# Designing a nanobody against PqqD

The starting design is a 113-residue nanobody modelled against PqqD from Chromatiales, a peptide chaperone in pyrroloquinoline quinone biosynthesis. All structures and binding effects here, however plausible, are computed rather than measured.

Target sequence: MNDPRSCRRYGLAPGHRMQWEEAQSAWVILYPEGMIQLNESAAEILRRCDGKTSLADVIADLETSYATTGLEPDVIELVEAAAAQGWLVVV

Starting nanobody: DVQLVESGGGLVQPGGSLRLSCAASESIESIKAIAWYRQGPGEQRELVAVIFSRFGEEYADSVKGRFTISRDNAKNMVYLLMSNLRPEDTAVYYCNRDIRGPWGQGTQVTVSS

A model of the two together, with the target as the first chain:
């Protein structure tokens, strides 16, 4: 049985956007009070959280793209932590 | 229910350094992320830094290169080492695992100009 959270769709919280920043060569989250730079692993997960794709499908896409398996715990942990920090919401 | 308690704040001159501590009431190994926030006078609370269990550390642009977040799992502590402090870093600093609460009392940092 997959984690029931994997059926959820997550999207950026209101006022948050993701953007590539050429000066930093990194993905960032922009929000009203500022900007935070993401490392590559976090960015690849979070930029797939578009409010329309279930977490199960995000995981499947990542596993295909990186030719690997077993990403579910990592993806769920990052997404849940990001939601707890107010970056994402369940749609 | 994990309790997080902030300490280590104080008065410091511009250019100085401080290390803030965040003590947890139970093991932090199971906590997915712990973050430092700050709130200056008349300002909204803002993210300063976050340390994830699996994904390292991320920093607000305003503090990158000057502040370092770290964790010591054996002591159940998260730290914020603040270097090259500026007057605009003056704020109450909070550590937190969930922005919805509960929030601690925070620790005051004052950088005198």
């Amino acid at each position: 049985m997959n984690d029931p959270r994997s059926c959820r769709r997550y999207g950026l919280a209101p006022g948050h956007r993701m953007q590539w920043e050429e000066a930093q060569s990194a993905w960032v989250i922009l929000y009203p009070e500022g900007m935070i730079q993401l490392n590559e692993s976090a960015a690849e997960i979070l930029r797939r959280c578009d409010g329309k794709t279930s977490l199960a499908d995000v995981i499947a896409d990542l596993e295909t793209s990186y030719a690997t398996t077993g990403l579910e715990p990592d993806v769920i942990e990052l997404v849940e932590a990001a939601a707890a920090q107010g970056w994402l919401v369940v749609v | 229910d994990v309790q997080l308690v902030e300490s280590g704040g104080g008065l410091v001159q511009p250019g100085g350094s401080l290390r803030l501590s965040c003590a947890a009431s139970e093991s932090i190994e199971s906590i997915k992320a712990i973050a430092w926030y700050r709130q200056g006078p008349g300002e909204q609370r803002e993210l300063v830094a976050v340390i994830f269990s699996r994904f390292g550390e991320e920093y607000a642009d305003s503090v990158k290169g000057r502040f370092t977040i770290s964790r010591d799992n054996a002591k159940n502590m998260v730290y914020l080492l603040m270097s090259n402090l500026r007057p605009e870093d003056t704020a109450v600093y909070y550590c937190n695992r969930d922005i919805r609460g509960p929030w601690g009392q925070g620790t005051q940092v004052t950088v005198s100009s």

Numbering runs sequentially along each chain rather than following an antibody scheme. In the nanobody's CDR2, V50, F52 and F55 cover a mostly hydrophobic target surface that includes I45, L78, A81 and W87, while S53 and R54 face an acidic patch, D74 and E77. The binder's E58 lies by target I36, L38 and N39. CDR3 reaches target A84 through G86, and framework residues Y37 and D61 hydrogen-bond to target Q85 and M35, respectively.

Each mutant is built on the incumbent, the best design so far, and compared with it. Substitutions are always in the nanobody.

1. I99N replaces a CDR3 isoleucine that rests against target Q85 and G86 and shares a backbone hydrogen bond with A84. Predicted affinity decreases, so the starting design stays. The mutant cannot be placed reliably, though asparagine may be too short and polar to preserve the packing.

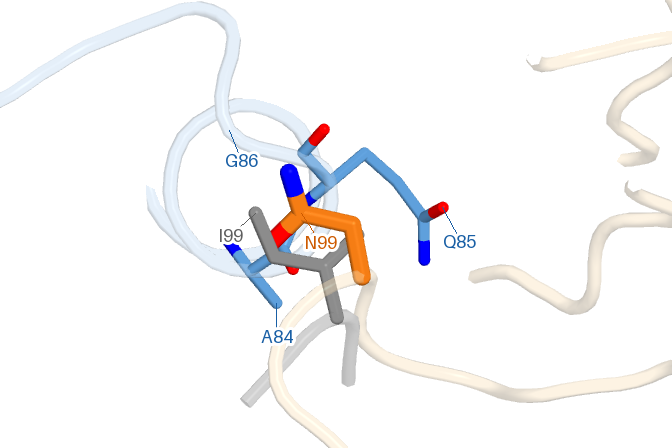
I99N overlaid on the incumbent's pose near target A84, Q85 and G86, with the old side chain gray, the new one orange and target residues blue. Here and below, any dashes link polar atoms that lie close in one sampled model; the description keeps to bonds found in a majority of the models.

2. S53R changes a serine that hydrogen-bonds to target E77. Predicted affinity increases, and this mutant becomes the incumbent. Arginine lies against E77 and forms a salt bridge with it, while binder K32 gains a bridge to target E80 and binder E58 reaches W87. Positive charge probably suits this acidic helix.

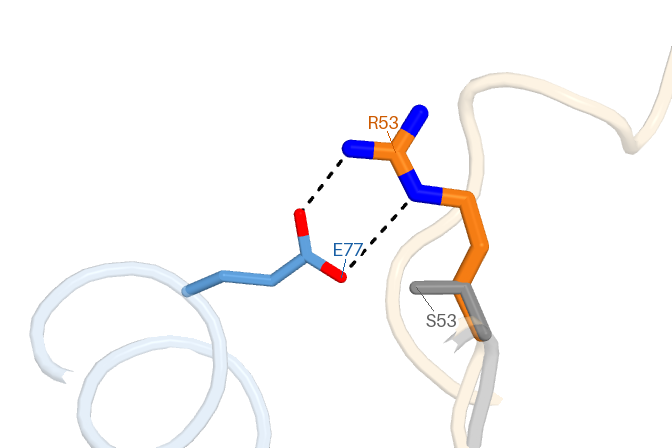
S53R beside target E77.

3. E58M swaps out a glutamate that touches target L38, N39 and W87 and hydrogen-bonds to N39. The result is a large increase in predicted affinity, and M58 is carried forward. Methionine gives up the hydrogen bonds and settles among target I36, L38, A42 and W87. These nonpolar neighbors likely accommodate a flexible, oily side chain better than a charged one.

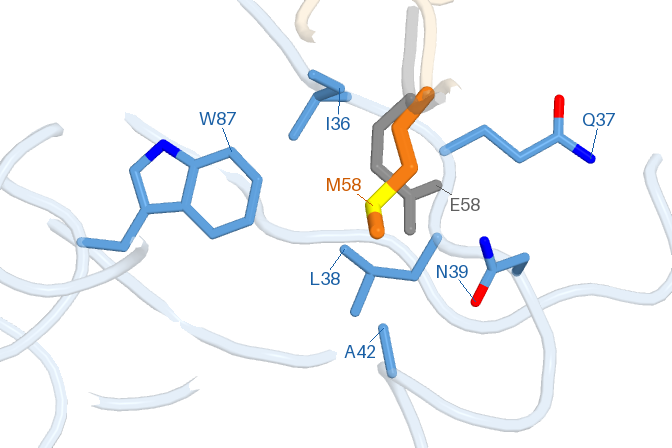
E58M among target I36, L38, N39, A42 and W87.

4. F52Y adds a hydroxyl to the CDR2 ring that sits against target L78, A81 and W87. Predicted affinity decreases sharply, and F52 stays. No dependable binding arrangement emerges, perhaps because the hydroxyl finds neither room nor a polar partner.

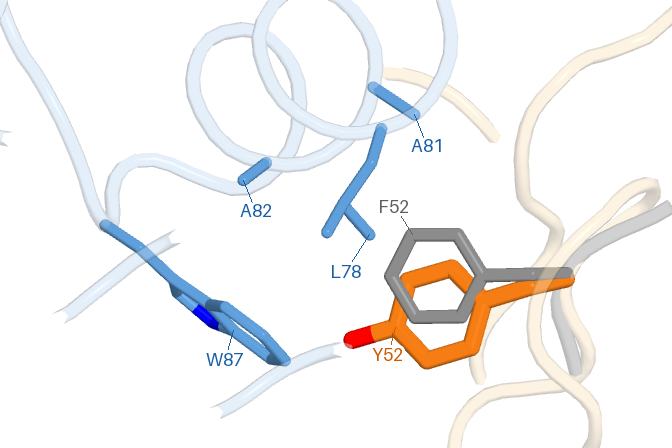
F52Y overlaid on the incumbent's pose, with target L78, A81, A82 and W87.

5. D98F puts an aromatic ring in place of a CDR3 aspartate that only grazes target A84 and Q85. A large decrease in predicted affinity rules it out. The ring contacts target A81, Q85 and W87, but binder L47 and V50 lose W87, and binder Q44 loses E33. The new packing seems to come at the expense of the existing fit.

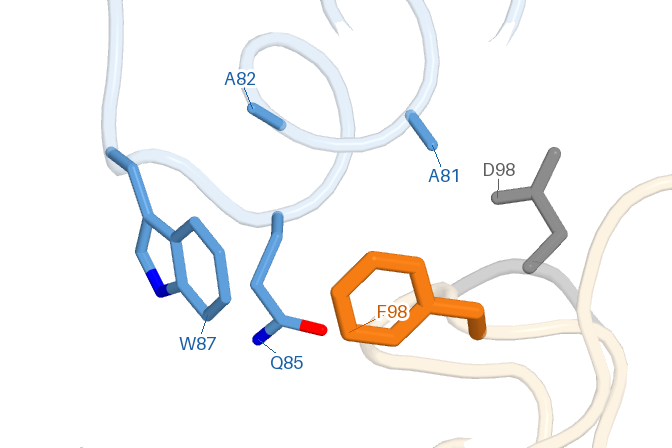
D98F near target A81, Q85 and W87, with the incumbent overlaid on the mutant's pose.

6. I99Q replaces the isoleucine that, in this incumbent, touches target Q85 and bonds to the backbone of A84. Predicted affinity is essentially unchanged, and the incumbent stands. Glutamine keeps the backbone bond and contacts Q85 and G86, although binder M58 loses target I36. Being longer than asparagine may let it stand in for isoleucine.

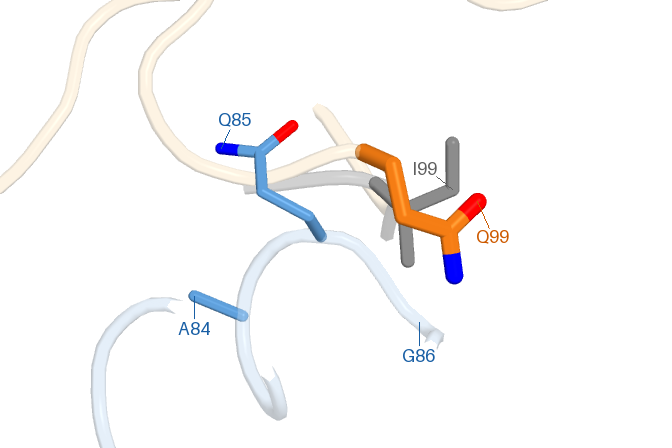
I99Q beside target A84, Q85 and G86.

7. F52T+F55N changes both CDR2 phenylalanines. F52 touches target L78, A81 and W87, while F55 touches S41, I45, D74 and L78 and bonds through its backbone to N39. Predicted affinity decreases steeply, and the pair is dropped. The mutant's placement is uncertain. Small polar residues probably cannot cover this hydrophobic surface, though the two effects cannot be separated.

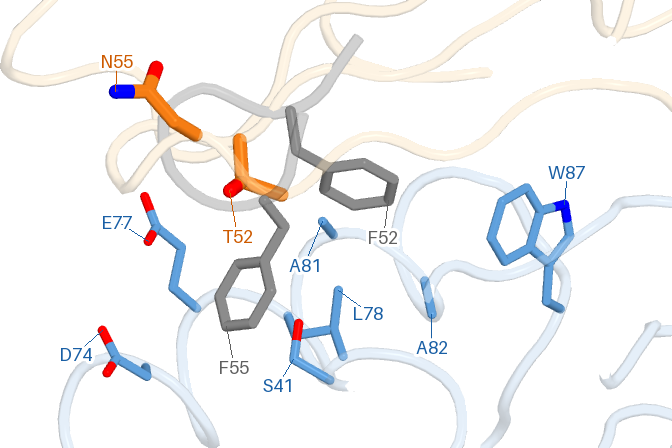
F52T+F55N with target S41, D74, L78, A81 and W87.

8. M58S shortens the side chain nestled among target I36, L38, A42 and W87. Predicted affinity decreases, so methionine remains. Serine keeps I36 and hydrogen-bonds to the backbone of target Q37, and binder I99 picks up G86. These gains apparently do not repay the lost nonpolar contact.

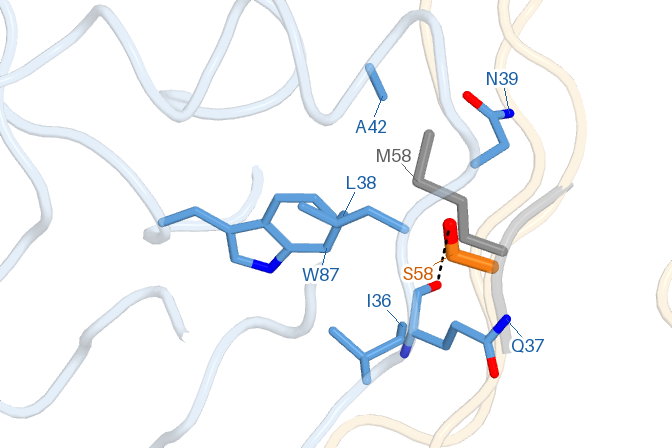
M58S among target I36, Q37, L38, A42 and W87.

9. V50L+F55K alters the valine touching target W87 and the ring lying against S41, I45, D74 and L78. There is a large decrease in predicted affinity, and neither is kept. The complex has no reliable geometry. Lysine's charge beside I45 and L78 could be responsible, as could crowding by the new leucine.

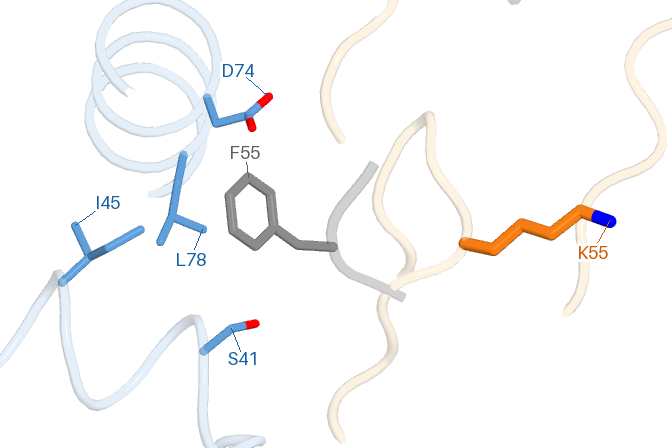
F55K overlaid on the incumbent's pose, with target S41, I45, D74 and L78.

10. F52L+N96S replaces the ring against target L78, A81 and W87, along with a CDR3 asparagine that brushes Q85. Predicted affinity decreases, leaving the incumbent in place. Leucine only skims L78 and A81, and serine makes no consistent target contact. Lost aromatic packing is a likely cause, but N96S may contribute.

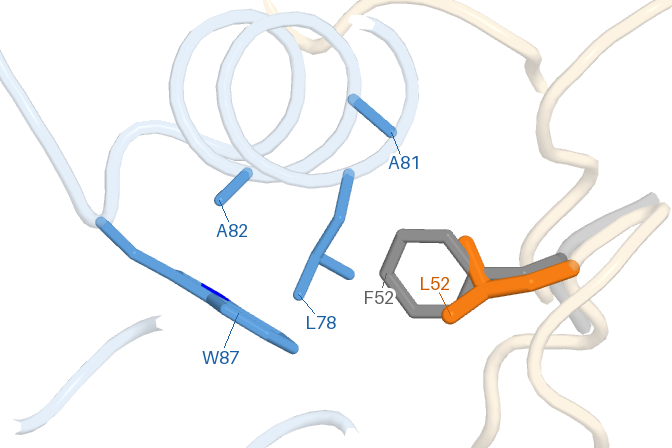
F52L beside target L78, A81, A82 and W87.

11. R54K+Y59V changes an arginine salt-bridged to target D74 and E77 and a tyrosine whose backbone pairs with that of Q37. Predicted affinity increases, and both join the incumbent. Lysine keeps both bridges and adds packing against E77, while valine hardly reaches target I36 and Q37. Binder M58 loses A42 and W87, and binder Q44 loses E33. The contacts do not readily explain the gain, and neither substitution can be credited alone.

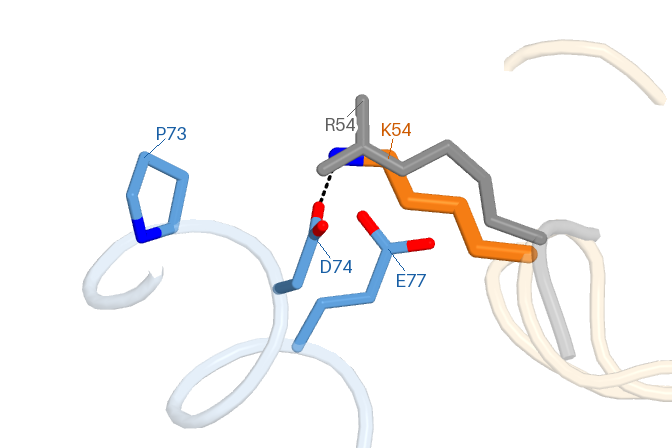
R54K with target P73, D74 and E77.

12. F52Y is tried on the updated incumbent, where the ring still meets target L78, A81 and W87. Predicted affinity again decreases greatly, and the mutant is discarded. It has no trustworthy placement here either, consistent with a snug, nonpolar site.

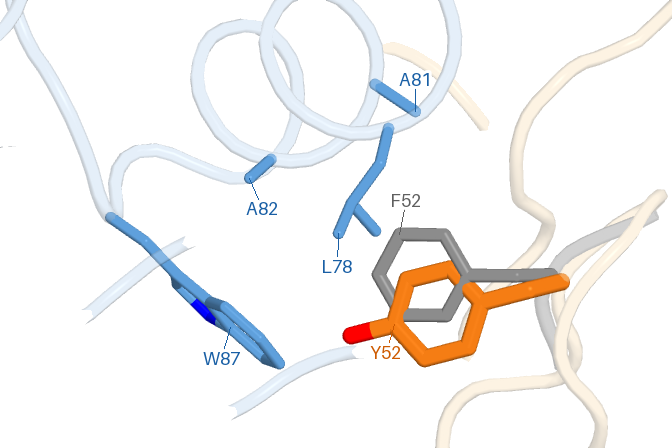
F52Y overlaid on the incumbent's pose beside target L78, A81, A82 and W87.

13. V50M+D98E lengthens two side chains, which touch target W87 and A84, respectively. Predicted affinity decreases by a wide margin, so neither stays. Methionine contacts Q85 and W87, while glutamate only brushes A84 and Q85. Binder Q44 and M58 gain contacts, but binder Y37 loses its hydrogen bond to the Q85 backbone. Extra bulk from either substitution may disturb the fit around Q85.

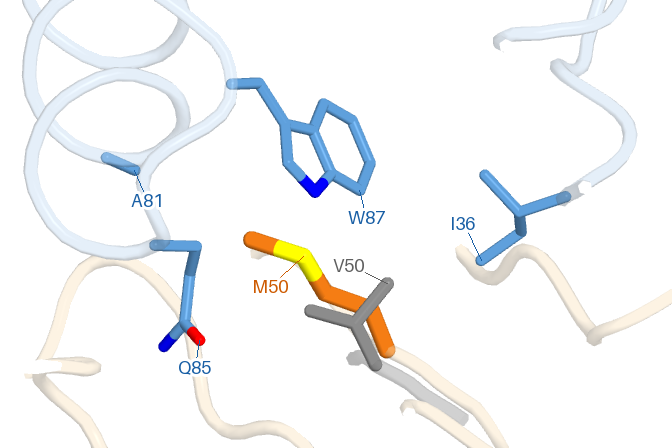
V50M among target I36, A81, Q85 and W87.

14. G56Q adds a side chain to a CDR2 glycine in faint contact with target N39. The decrease in predicted affinity is large, and glycine stays. Q56 lies against N39 and bonds to it through the backbone, while binder F55 loses its own bond to N39 and M58 regains target W87. The loop may need glycine's flexibility to position F55.

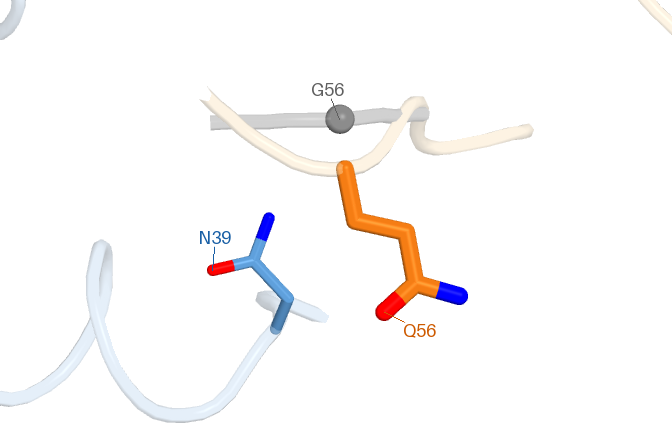
G56Q beside target N39.

15. G56D places an acid at the same glycine on the fringe of target N39. Predicted affinity decreases strongly, and the incumbent holds. The contacts shift as they do with glutamine, and binder Y37 also loses its bond to the backbone of target Q85. Similar results for neutral and charged residues suggest that loop shape matters more than charge.

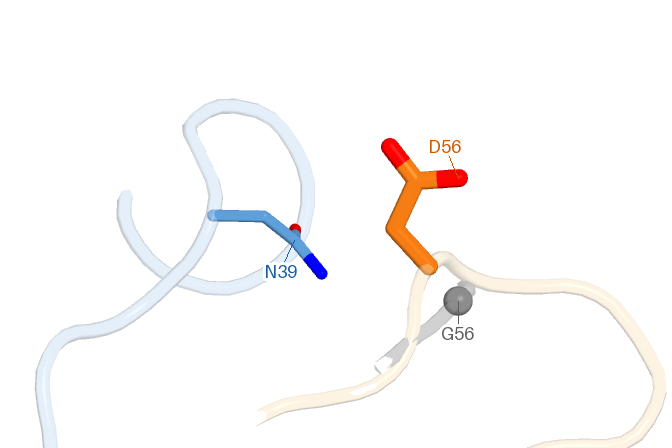
G56D beside target N39.

16. I99Y puts a large ring where isoleucine meets target Q85 and G86 and bonds to the backbone of A84. Predicted affinity decreases sharply, so isoleucine is retained. With no reliable placement to inspect, excess bulk is only a plausible explanation.

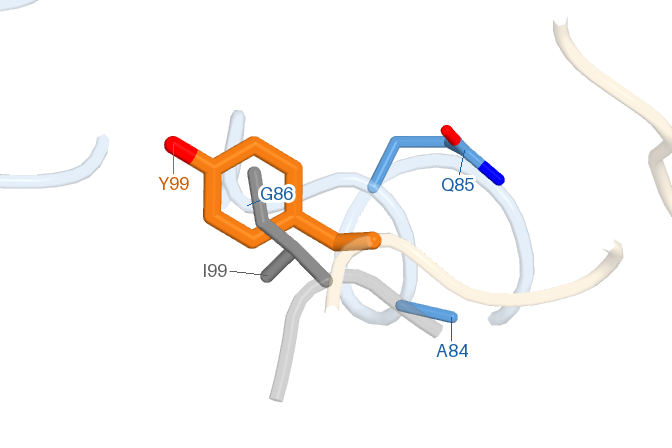
I99Y overlaid on the incumbent's pose near target A84, Q85 and G86.

The best design overall is mutant 11, which carries S53R+R54K+E58M+Y59V. Its predicted affinity is far higher than that of the starting design, and its interface is modelled with confidence.

Final nanobody: DVQLVESGGGLVQPGGSLRLSCAASESIESIKAIAWYRQGPGEQRELVAVIFRKFGEMVADSVKGRFTISRDNAKNMVYLLMSNLRPEDTAVYYCNRDIRGPWGQGTQVTVSS

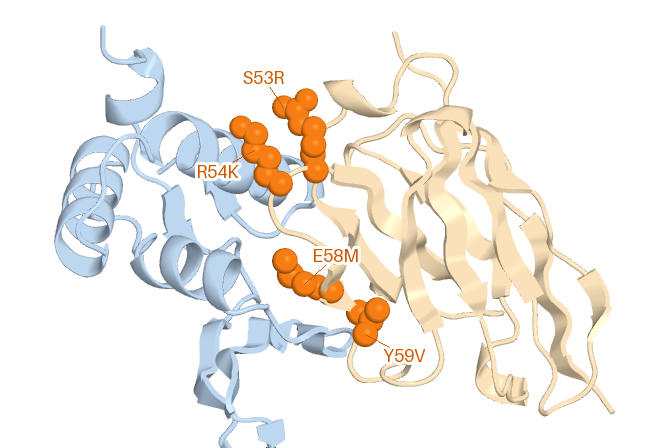
The final complex, with the target pale blue, the nanobody pale orange and side chains that differ from the start as orange spheres.

For this target, the predictions favor a hydrophobic CDR2 with a positive edge. That means phenylalanines at binder positions 52 and 55 to cover the surface around target L78, valine at 50 against W87, and methionine at 58 beside I36 and L38. Basic residues at binder 53 and 54 complement target D74 and E77. Glycine is preferred at 56, and either isoleucine or glutamine serves at 99, with backbone hydrogen bonds holding CDR3 to target A84 and Q85.

The predictions disfavor tyrosine at binder 52, asparagine or tyrosine at 99, and the tested combinations that remove either phenylalanine. They also caution against extra bulk around binder 50 and 98, where new contacts can displace existing ones.